Client: The target is a DprA winged helix domain-containing protein from Chloroflexota.
Target sequence: MPRREWSRPFPEIKAQILRVLQTDTAHSSDTLVQATGLPFEDVISALRMLRHSGELDFEPEWAGEGVMSAAHNVRLREPNPSSQDH
Starting antibody Fv, heavy chain (H:) then light chain (L:): VH: QVQLQQSGAELVKPGASVKLSCKASGYTFTRYEMNWVRQRPEQGLEWIGWILPRFDVSQYNEKFKGKATLTTDTSSSTAYMQLSRLTSEDSAVYFCARNQGRNLFAYWGQGTLVTVSA VL: DIVMTQSPATLSVTPGDRVSLSCRASQSISNYLHWYQQKSHESPRLLIKYASQSVSGIPSRFSGSGSGSDFTLSINSVEPEDVGVYYCQNALSTSATFGAGTKLELK

This is the structural model for those sequences.
């Protein structure tokens, strides 16, 4: 379910997350919060939306009853075209 | 070596538009965002915005929304900034800079002087 | 928005002096602060990253200290080529924000 009370427009939140992931280095929700400066709730909600849309993947950690407390191994599903050397 | 080579100085009339370029070499263009910074005469540094070449996604300083438009051409490893509806307040040196950390600008272009004169 | 305040606005020095330039953030930014030098008619040059970390190719006379909201750039023996403007940059926010700069000049 999309979150309705973003700290800023969702396209800006998405852009910040993609900014960090573009290097193809795996991240966690914690490293994304640190790298973007976005609120934790915005990062978690955006990651769920972007996974649902097929843009990225991660391994969720649940704090019970459908509450996601962390995301691990966050990475883009489509590789950066220039990341393949050789 | 990482290099950012910017286009030459521009002399333009009020109301016109200008498109500045920043050609990158020495690294994988699509792995890093490109930032743009303005410096008006005798003034400090003002962040304009950044673009992610991989995704064609930009974020702007609110002050420059509607003034600046960021684009890239990944086939030529070149970032562009179009400045529209120019006034004398837009006369400045414009830099491109590559972020390689948390707003860490380790590589800068040489700057492009834009002069807006009637 | 976090405001970056640099002081003094201008610092007149003699070669060999030890000098300190101040940068204060309106809110805590942890160690997310960078320092840049800009000489006349040049692009800015990164001097210090993340408050106190050295940058390859920068003379060892430049050092940074501080965390939270109060930061210092030190030059332990000023040389004539150090003339220029020094900027601190808030690196915590999603937008880059620069201080107004400190101009270093020779007496």
């Amino acid at each position: 379910m999309p979150r309705r009370e973003w700290s800023r427009p969702f396209p800006e939140i998405k852009a910040q997350i993609l900014r960090v992931l573009q290097t193809d280095t795996a991240h966690s929700s914690d490293t994304l919060v640190q790298a973007t400066g976005l609120p934790f709730e915005d990062v978690i909600s955006a990651l769920r939306m972007l996974r649902h849309s097929g843009e990225l993947d991660f391994e969720p950690e649940w704090a019970g009853e459908g509450v996601m407390s962390a995301a691990h191994n966050v990475r883009l599903r489509e590789p950066n075209p220039s990341s393949q050397d050789h | 070596q990482v290099q950012l080579q910017q286009s030459g100085a521009e002399l333009v009339k009020p109301g016109a538009s200008v498109k500045l370029s920043c050609k990158a070499s020495g690294y994988t263009f699509t792995r890093y965002e490109m930032n743009w910074v303005r410096q008006r005469p005798e003034q400090g540094l003002e962040w304009i915005g950044w673009i992610l070449p991989r995704f064609d996604v930009s974020q702007y300083n609110e002050k420059f929304k509607g003034k600046a438009t960021l684009t890239t051409d990944t086939s030529s490893s070149t970032a562009y900034m179009q400045l529209s509806r120019l006034t004398s307040e837009d006369s400045a040196v414009y830099f491109c800079a590559r972020n390689q950390g948390r707003n860490l600008f380790a590589y800068w272009g040489q700057g492009t002087l834009v002069t807006v004169s009637a | 928005d976090i405001v970056m305040t640099q002081s003094p606005a201008t610092l007149s020095v003699t070669p060999g002096d030890r000098v300190s330039l101040s940068c204060r953030a309106s809110q805590s930014i942890s160690n997310y602060l960078h320092w840049y030098q800009q000489k006349s008619h040049e692009s800015p040059r990164l001097l210090i990253k993340y408050a106190s970390q050295s940058v390859s190719g920068i003379p060892s006379r430049f050092s940074g200290s501080g965390s939270g909201s109060d930061f210092t750039l030190s030059i332990n023996s000023v040389e004539p080529e150090d003339v220029g403007v020094y900027y601190c940059q808030n690196a915590l926010s999603t937008s880059a924000t620069f201080g107004a700069g400190t101009k270093l000049e020779l007496k």
Poses and binding changes alike are the output of a computational model judging predicted interfaces; nothing here is measured.

Client: Counting residues sequentially along each chain, the first variant combines H:E33T, H:L52Y and H:F55I. H:Glu33, in CDR-H1, forms a salt bridge with target Arg19. In CDR-H2, H:Leu52 lies against target Leu18 and Arg19, and H:Phe55 against target Leu18 and Leu76. How does it fare?

Consultant: It is predicted to be deleterious, so the parent sequence stays as it is. The model cannot place the new side chains reliably. One likely factor is that threonine has no negative charge to pair with target Arg19, though the edits come together and none can be blamed alone.

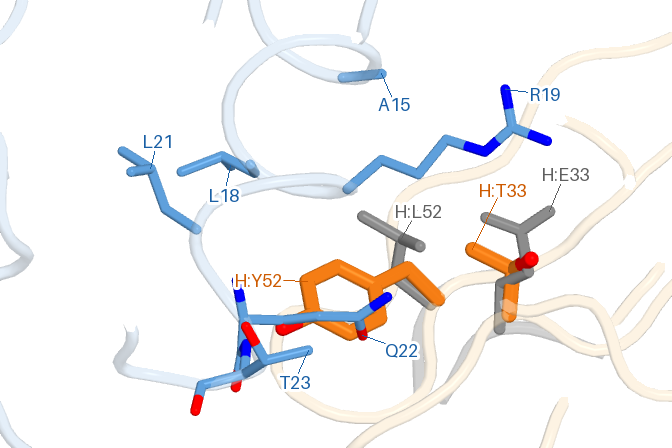
H:E33T and H:L52Y beside target Leu18, Arg19 and Gln22, with old side chains gray, new ones orange and target residues blue. Only one of the repeated predictions is pictured each time, with dashes for its possible hydrogen bonds; some don't hold up in repeat predictions, and the text doesn't count them.

Client: Next is a single edit, H:Y32L. H:Tyr32, in CDR-H1, only grazes target Gln22. Does leucine do better?

Consultant: No, the variant comes out behind in the prediction, and the tyrosine stays. No dependable contacts emerge for the leucine. Such a light touch on target Gln22 doesn't explain the loss.

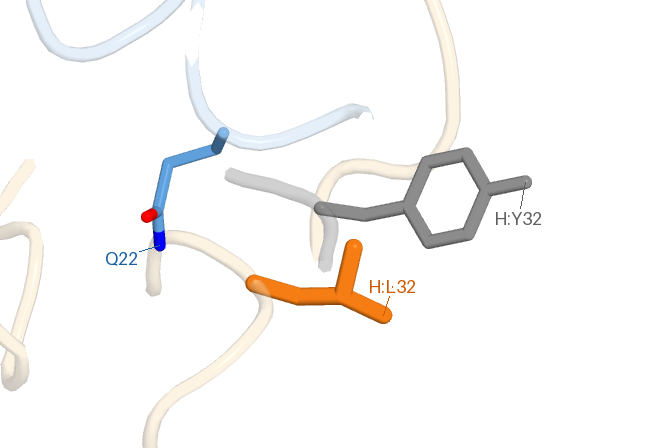
H:Y32L beside target Gln22.

Client: What about H:E33S with H:L52W? The parent still has the H:Glu33 salt bridge to target Arg19, and H:Leu52 against target Leu18 and Arg19.

Consultant: The modelled interaction gets weaker, and neither edit is kept. The new contacts are unresolved. Serine, like threonine, gives up the negative charge facing target Arg19, which may contribute. The pairing leaves open what tryptophan does by itself.

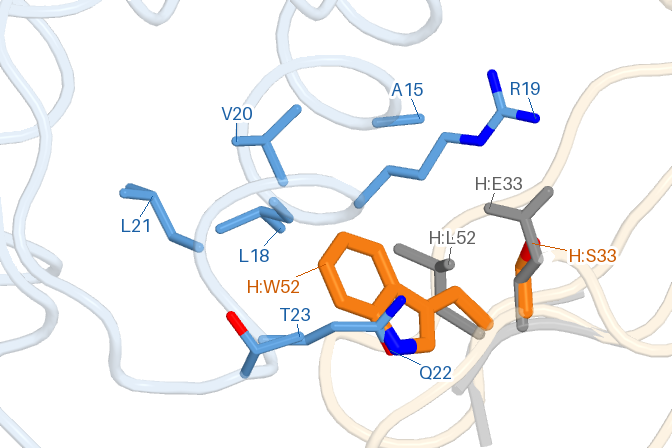
H:L52W and H:E33S laid onto the parent's pose, near target Leu18, Arg19 and Gln22.

Client: Now an edit on each chain: H:R31Q and L:T94V. H:Arg31, in CDR-H1, lightly brushes target Gln22, Thr23 and Asp24. L:Thr94, in CDR-L3, rests on target Gln16.

Consultant: This pair is predicted to be harmful, so both original residues remain. The model offers no trustworthy placement for either replacement. Glutamine lacks arginine's positive charge, which could matter near the acidic target Asp24; that is an inference, and L:T94V may share the blame.

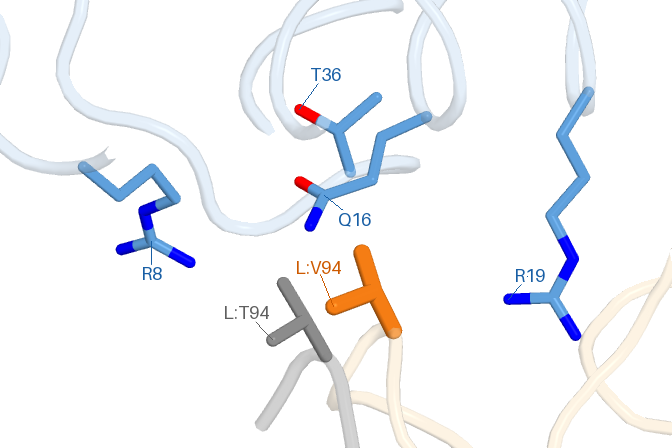
L:T94V near target Arg8, Gln16, Arg19 and Thr36.

Client: Consider H:L52V with H:F55Y. H:Leu52 touches target Leu18 and Arg19, while H:Phe55 sits against target Leu18 and Leu76.

Consultant: Despite how modest the edits look, the variant is predicted to be deleterious and is set aside. The new side chains have no clear modelled contacts, so the cause stays unexplained, as does each edit's share of it.

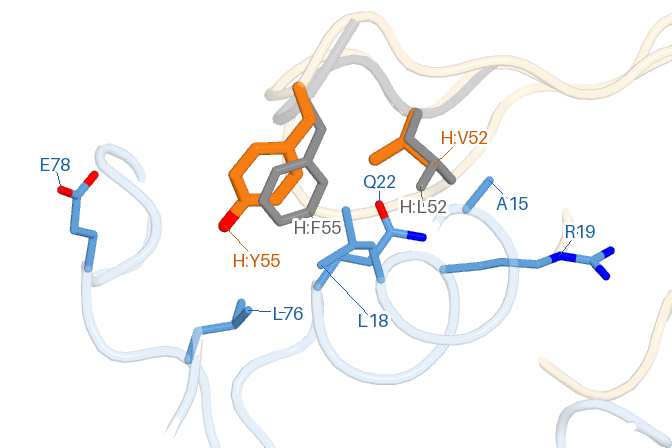
H:F55Y and H:L52V laid onto the parent's pose, near target Leu18, Arg19 and Leu76.

Client: Then H:Y32D and L:T94D together. H:Tyr32 has its slight contact with target Gln22, and L:Thr94 lies against target Gln16.

Consultant: It falls behind the parent sequence in the prediction, which therefore doesn't change. Neither aspartate settles into a reliable position. Both edits put a negative charge where an uncharged side chain sat, and the neighboring glutamines may not repay that.

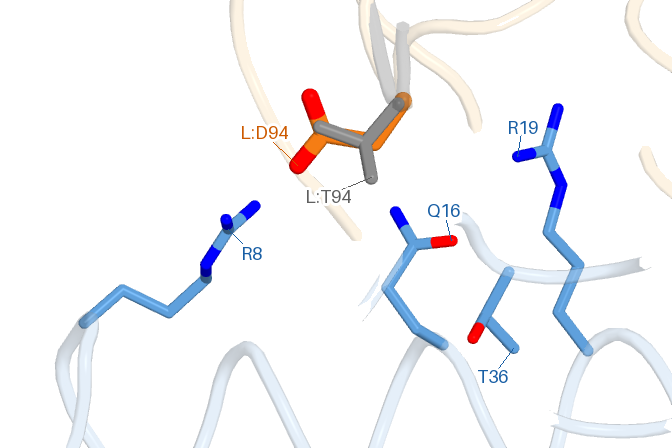
L:T94D laid onto the parent's pose, near target Arg8, Gln16, Arg19 and Thr36.

Client: How about H:R31G and H:L52M? H:Arg31 skims target Gln22, Thr23 and Asp24; H:Leu52 covers part of target Leu18 and Arg19.

Consultant: Predicted to be harmful, and not carried forward. The model gives no clear picture of the new contacts. Glycine removes the arginine's charge along with its whole side chain, a plausible cost beside target Asp24, but the effect of methionine cannot be separated out.

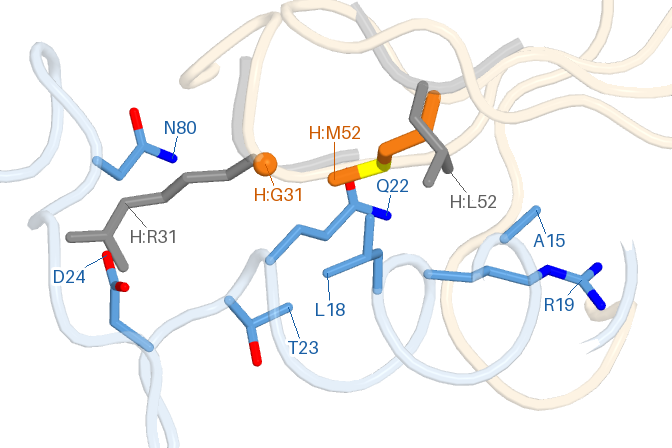
H:L52M and H:R31G laid onto the parent's pose, near target Leu18, Arg19, Gln22 and Asp24.

Client: The next variant joins H:Y32L, H:V57M and H:R102V. H:Tyr32 grazes target Gln22. H:Val57, in CDR-H2, touches target Ala15. H:Arg102, in CDR-H3, hydrogen-bonds to the backbone of target Gln34 and lies against target Ala35.

Consultant: It is predicted to be beneficial, and all the edits enter the parent sequence. The whole pose shifts. H:Leu32 now rests on target Gln22, H:Met57 reaches both target Ala15 and Leu18, and H:Val102 sits against target Arg19 and Val20. Elsewhere, H:Arg31 gains a salt bridge with target Glu78 and H:Glu33 gains contacts with target Gln22, while H:Leu52 loses target Leu18. More apolar contact is a likely reason, but the credit is shared.

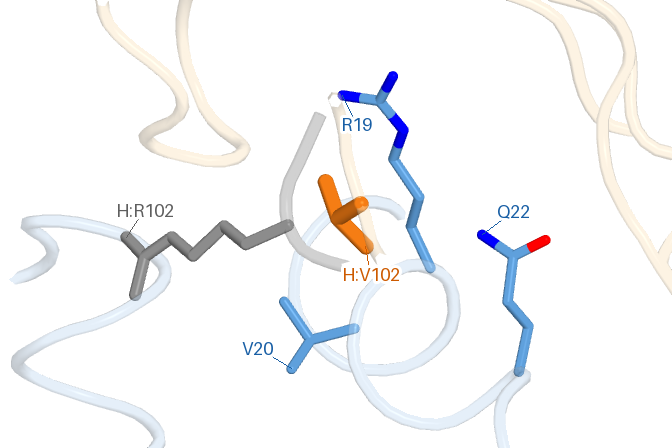
H:R102V near target Arg19, Val20 and Gln22, with the old binder laid onto the new pose.

Client: From that new parent, H:N103H. H:Asn103, in CDR-H3, hydrogen-bonds to target Arg19.

Consultant: The modelled interaction gets much weaker, and asparagine stays. No convincing contact appears for the histidine. Its ring is bulkier than asparagine's small amide and may fit poorly here.

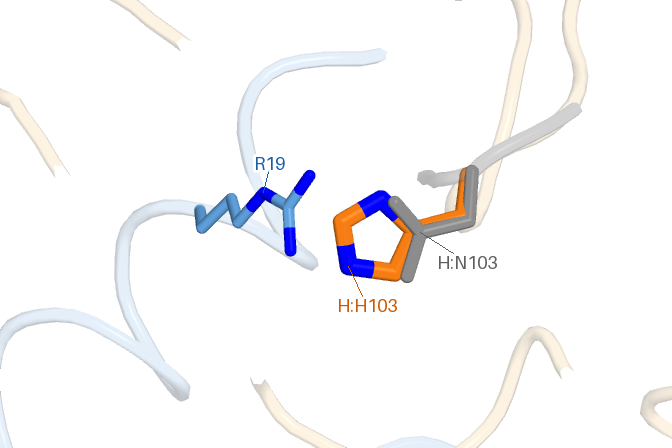
H:N103H laid onto the parent's pose, beside target Arg19.

Client: Try H:T28H, H:E33A and H:Q59S. H:Thr28, in CDR-H1, has no steady target contact. H:Glu33 holds its salt bridge to target Arg19 and hydrogen-bonds to target Gln22. H:Gln59, in CDR-H2, hydrogen-bonds to target Gln16.

Consultant: This one is predicted to be strongly deleterious and is dropped. The new residues cannot be placed with any certainty. Alanine can supply neither the charge nor the side-chain hydrogen bond of H:Glu33, which probably hurts, though the other edits may add to the damage.

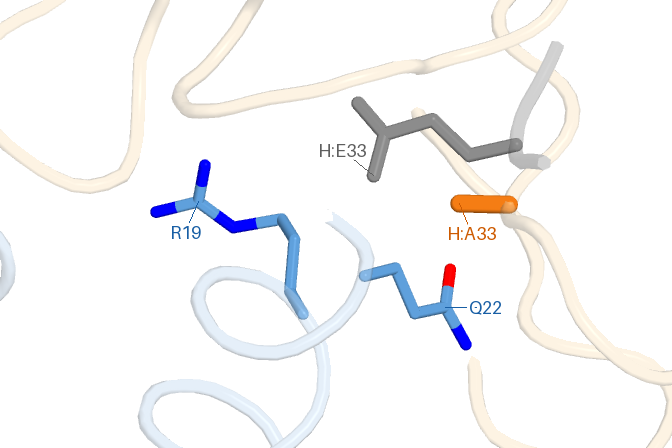
H:E33A near target Arg19 and Gln22.

Client: On the light chain, L:S93T and L:T94V, both in CDR-L3. L:Ser93 hydrogen-bonds to target Gln16, Arg19 and Ala35 and touches Thr36. L:Thr94 lies against target Gln16, Thr36 and Leu38, and its side chain hydrogen-bonds to the backbone of target Thr36.

Consultant: The variant comes out far behind in the prediction, so both original residues stay. Its contacts are unresolved. Valine has no hydroxyl to keep the side-chain bond to target Thr36, a likely part of the loss; the role of L:S93T is unclear.

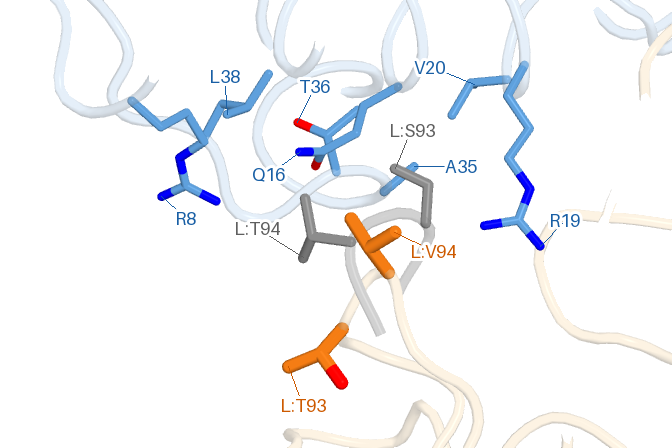
L:T94V and L:S93T near target Gln16, Arg19, Ala35, Thr36 and Leu38.

Client: What of H:V102R, H:N103H and L:Y32Q? H:Val102 rests on target Arg19 and Val20, H:Asn103 hydrogen-bonds to target Arg19, and L:Tyr32, in CDR-L1, covers target Gln34 and Ala35.

Consultant: A large loss is predicted, and none of it is adopted. The model doesn't settle on positions for the replacements. Arginine is larger than valine and brings a positive charge close to target Arg19, which may be unfavorable. The companion edits prevent a firm verdict on it.

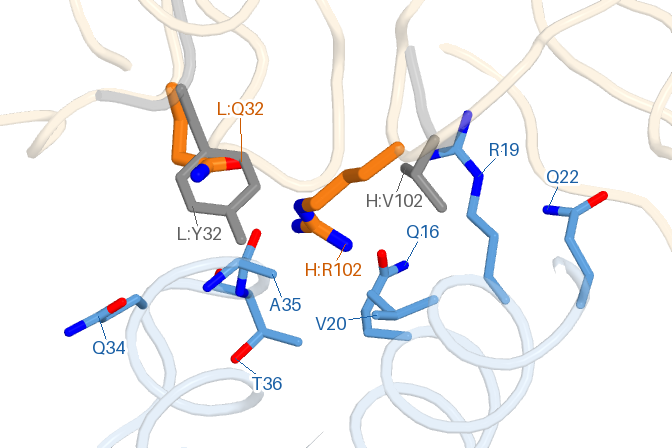
H:V102R and L:Y32Q laid onto the parent's pose, near target Arg19, Val20, Gln34 and Ala35.

Client: Now H:L52W with L:S93T. In the current pose H:Leu52 touches target Gln22, while L:Ser93 keeps its hydrogen bonds to target Gln16, Arg19 and Ala35 and its contact with Thr36.

Consultant: It is predicted to be highly beneficial, and both edits join the parent sequence. H:Trp52 spreads over target Leu18, Arg19, Gln22 and Leu76. L:Thr93 keeps hydrogen bonds to target Gln16 and Ala35 but loses the one to Arg19. H:Val102 moves from target Arg19 to Ala35, and L:Thr94 gains target Arg8. Tryptophan's broad aromatic surface probably helps in this pose, although the two edits aren't separated.

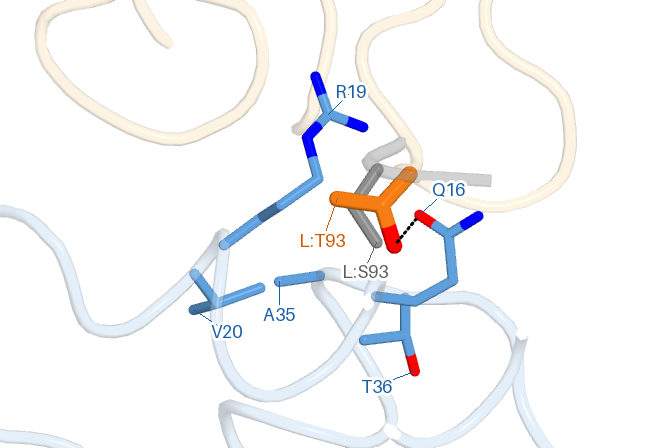
L:S93T near target Gln16, Arg19, Ala35 and Thr36.

Client: Does H:M57V, which restores the starting residue, matter? H:Met57 touches target Ala15 and Leu18.

Consultant: Yes, it is predicted to be very harmful, so methionine stays. The valine's contacts can't be read with confidence. As the only edit, it shows that the model favors methionine here, perhaps because valine is shorter and covers less apolar surface.

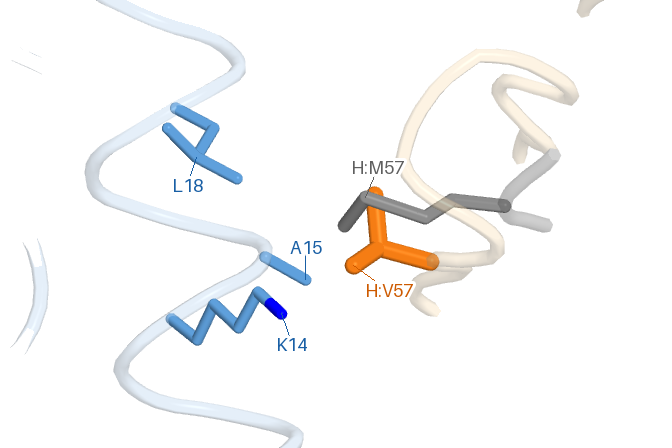
H:M57V near target Lys14, Ala15 and Leu18.

Client: Next, H:R31S, H:F55W and H:V102W. H:Arg31 forms a salt bridge with target Glu78, H:Phe55 lies against target Leu18 and Leu76, and H:Val102 touches target Val20 and Ala35.

Consultant: The modelled interaction weakens greatly, and the parent sequence is unchanged. No replacement finds a dependable position. Serine cannot form the charge pair with target Glu78, and tryptophan may be too large for the place valine occupies. Which edit costs most is unknown.

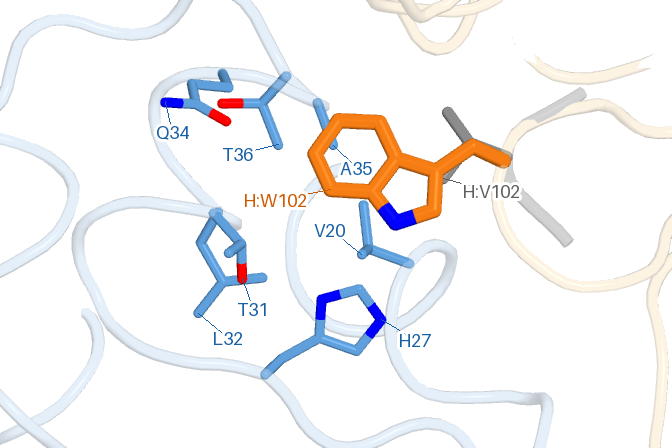
H:V102W laid onto the parent's pose, near target Val20, Gln34, Ala35 and Thr36.

Client: And L:L92Q alone? L:Leu92, in CDR-L3, sits against target Ala35.

Consultant: It comes out ahead in the prediction and is kept. L:Gln92 still touches target Ala35, and its side chain now hydrogen-bonds to the backbone of target Gln34. H:Met57 also gains target Lys14, H:Asn99 a hydrogen bond to target Gln22, and L:Ser30 a contact with target Gln34. The likely reason is that glutamine's polar amide can make a bond leucine cannot.

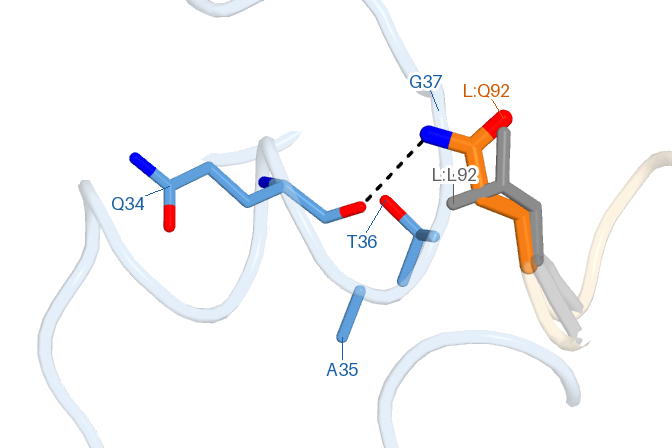
L:L92Q near target Gln34, Ala35, Thr36 and Gly37.

Client: What does H:R54P do? H:Arg54, in CDR-H2, lies on target Leu76, and its side chain hydrogen-bonds to the backbone of target Arg77.

Consultant: It is predicted to be severely deleterious, so arginine remains. The model can't define the proline's contacts. Proline's side chain cannot hydrogen-bond, so the link to target Arg77 is presumably lost.

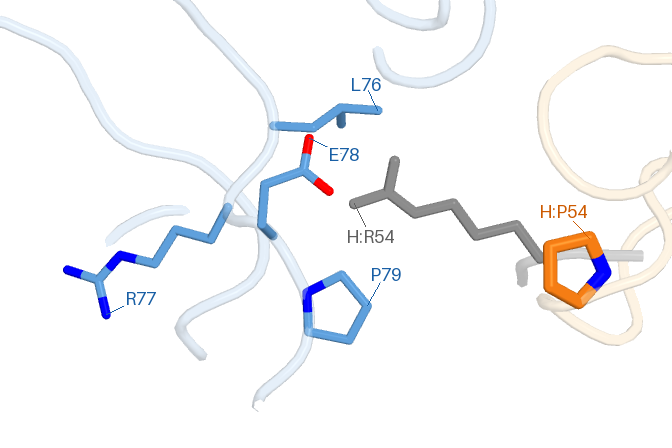
H:R54P laid onto the parent's pose, near target Leu76, Arg77, Glu78 and Pro79.

Client: Then H:E33Y with L:Y32T. H:Glu33 pairs with target Arg19 and hydrogen-bonds to target Gln22; L:Tyr32 lies over target Gln34 and Ala35.

Consultant: The variant is predicted to be far worse than the parent sequence, which stands. Neither new residue has a reliable modelled position. The tyrosine lacks glutamate's charge, and the threonine lacks an aromatic ring; either change could contribute.

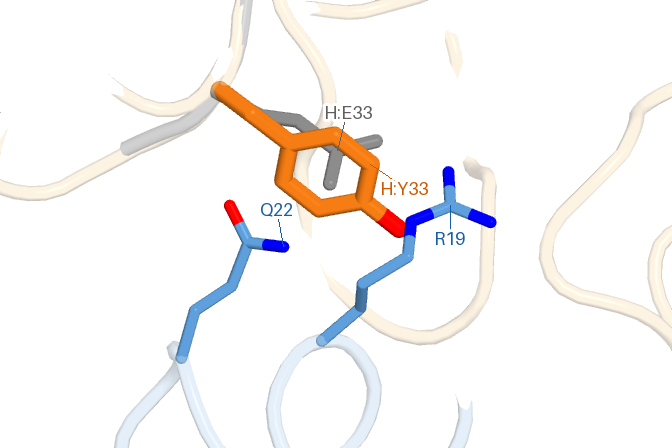
H:E33Y laid onto the parent's pose, near target Arg19 and Gln22.

Client: Which sequence is the overall best, and what does this target want from a binder?

Consultant: The best is the parent sequence as it now stands, carrying H:Y32L, H:L52W, H:V57M, H:R102V, L:L92Q and L:S93T. It is predicted to be far better than the start.
Best design, heavy chain then light chain: VH: QVQLQQSGAELVKPGASVKLSCKASGYTFTRLEMNWVRQRPEQGLEWIGWIWPRFDMSQYNEKFKGKATLTTDTSSSTAYMQLSRLTSEDSAVYFCARNQGVNLFAYWGQGTLVTVSA VL: DIVMTQSPATLSVTPGDRVSLSCRASQSISNYLHWYQQKSHESPRLLIKYASQSVSGIPSRFSGSGSGSDFTLSINSVEPEDVGVYYCQNAQTTSATFGAGTKLELK

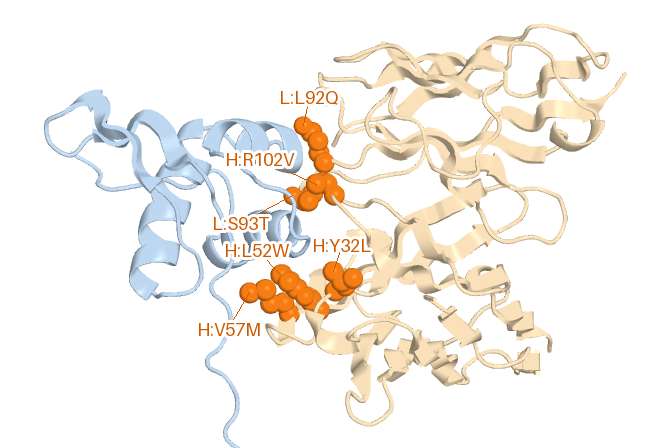
The whole final complex, target pale blue and binder pale orange, with side chains that differ from the start as orange spheres.

Consultant: The predictions favor charged and polar anchors around an apolar center. H:Glu33 faces target Arg19, and every uncharged replacement falls behind, though always alongside other edits. H:Arg31 pairs with target Glu78, and its uncharged replacements also lose, again in company. H:Arg54 and H:Asn103 have clearer support, since proline and histidine respectively fail as single edits.

For the apolar center, H:Met57 is favored over valine on its own. H:Trp52 suits the shifted pose, but it fails beside H:E33S in the earlier one, so context matters. Keep H:Phe55 against target Leu18 and Leu76; all its replacements lose, none tested alone. At H:102, small, apolar valine looks preferable to arginine or tryptophan, with the same caveat.

On the light chain, L:Gln92 is favored by a single edit. L:Thr94 appears to need its hydroxyl and no added charge, and L:Tyr32 its ring, though those trials all mix edits. L:Thr93 is acceptable beside H:Trp52, but its own effect is unresolved.

The things to avoid are stripping charge from H:33 or H:31, shortening H:57, putting proline at H:54, and judging an edit without regard to the pose around it.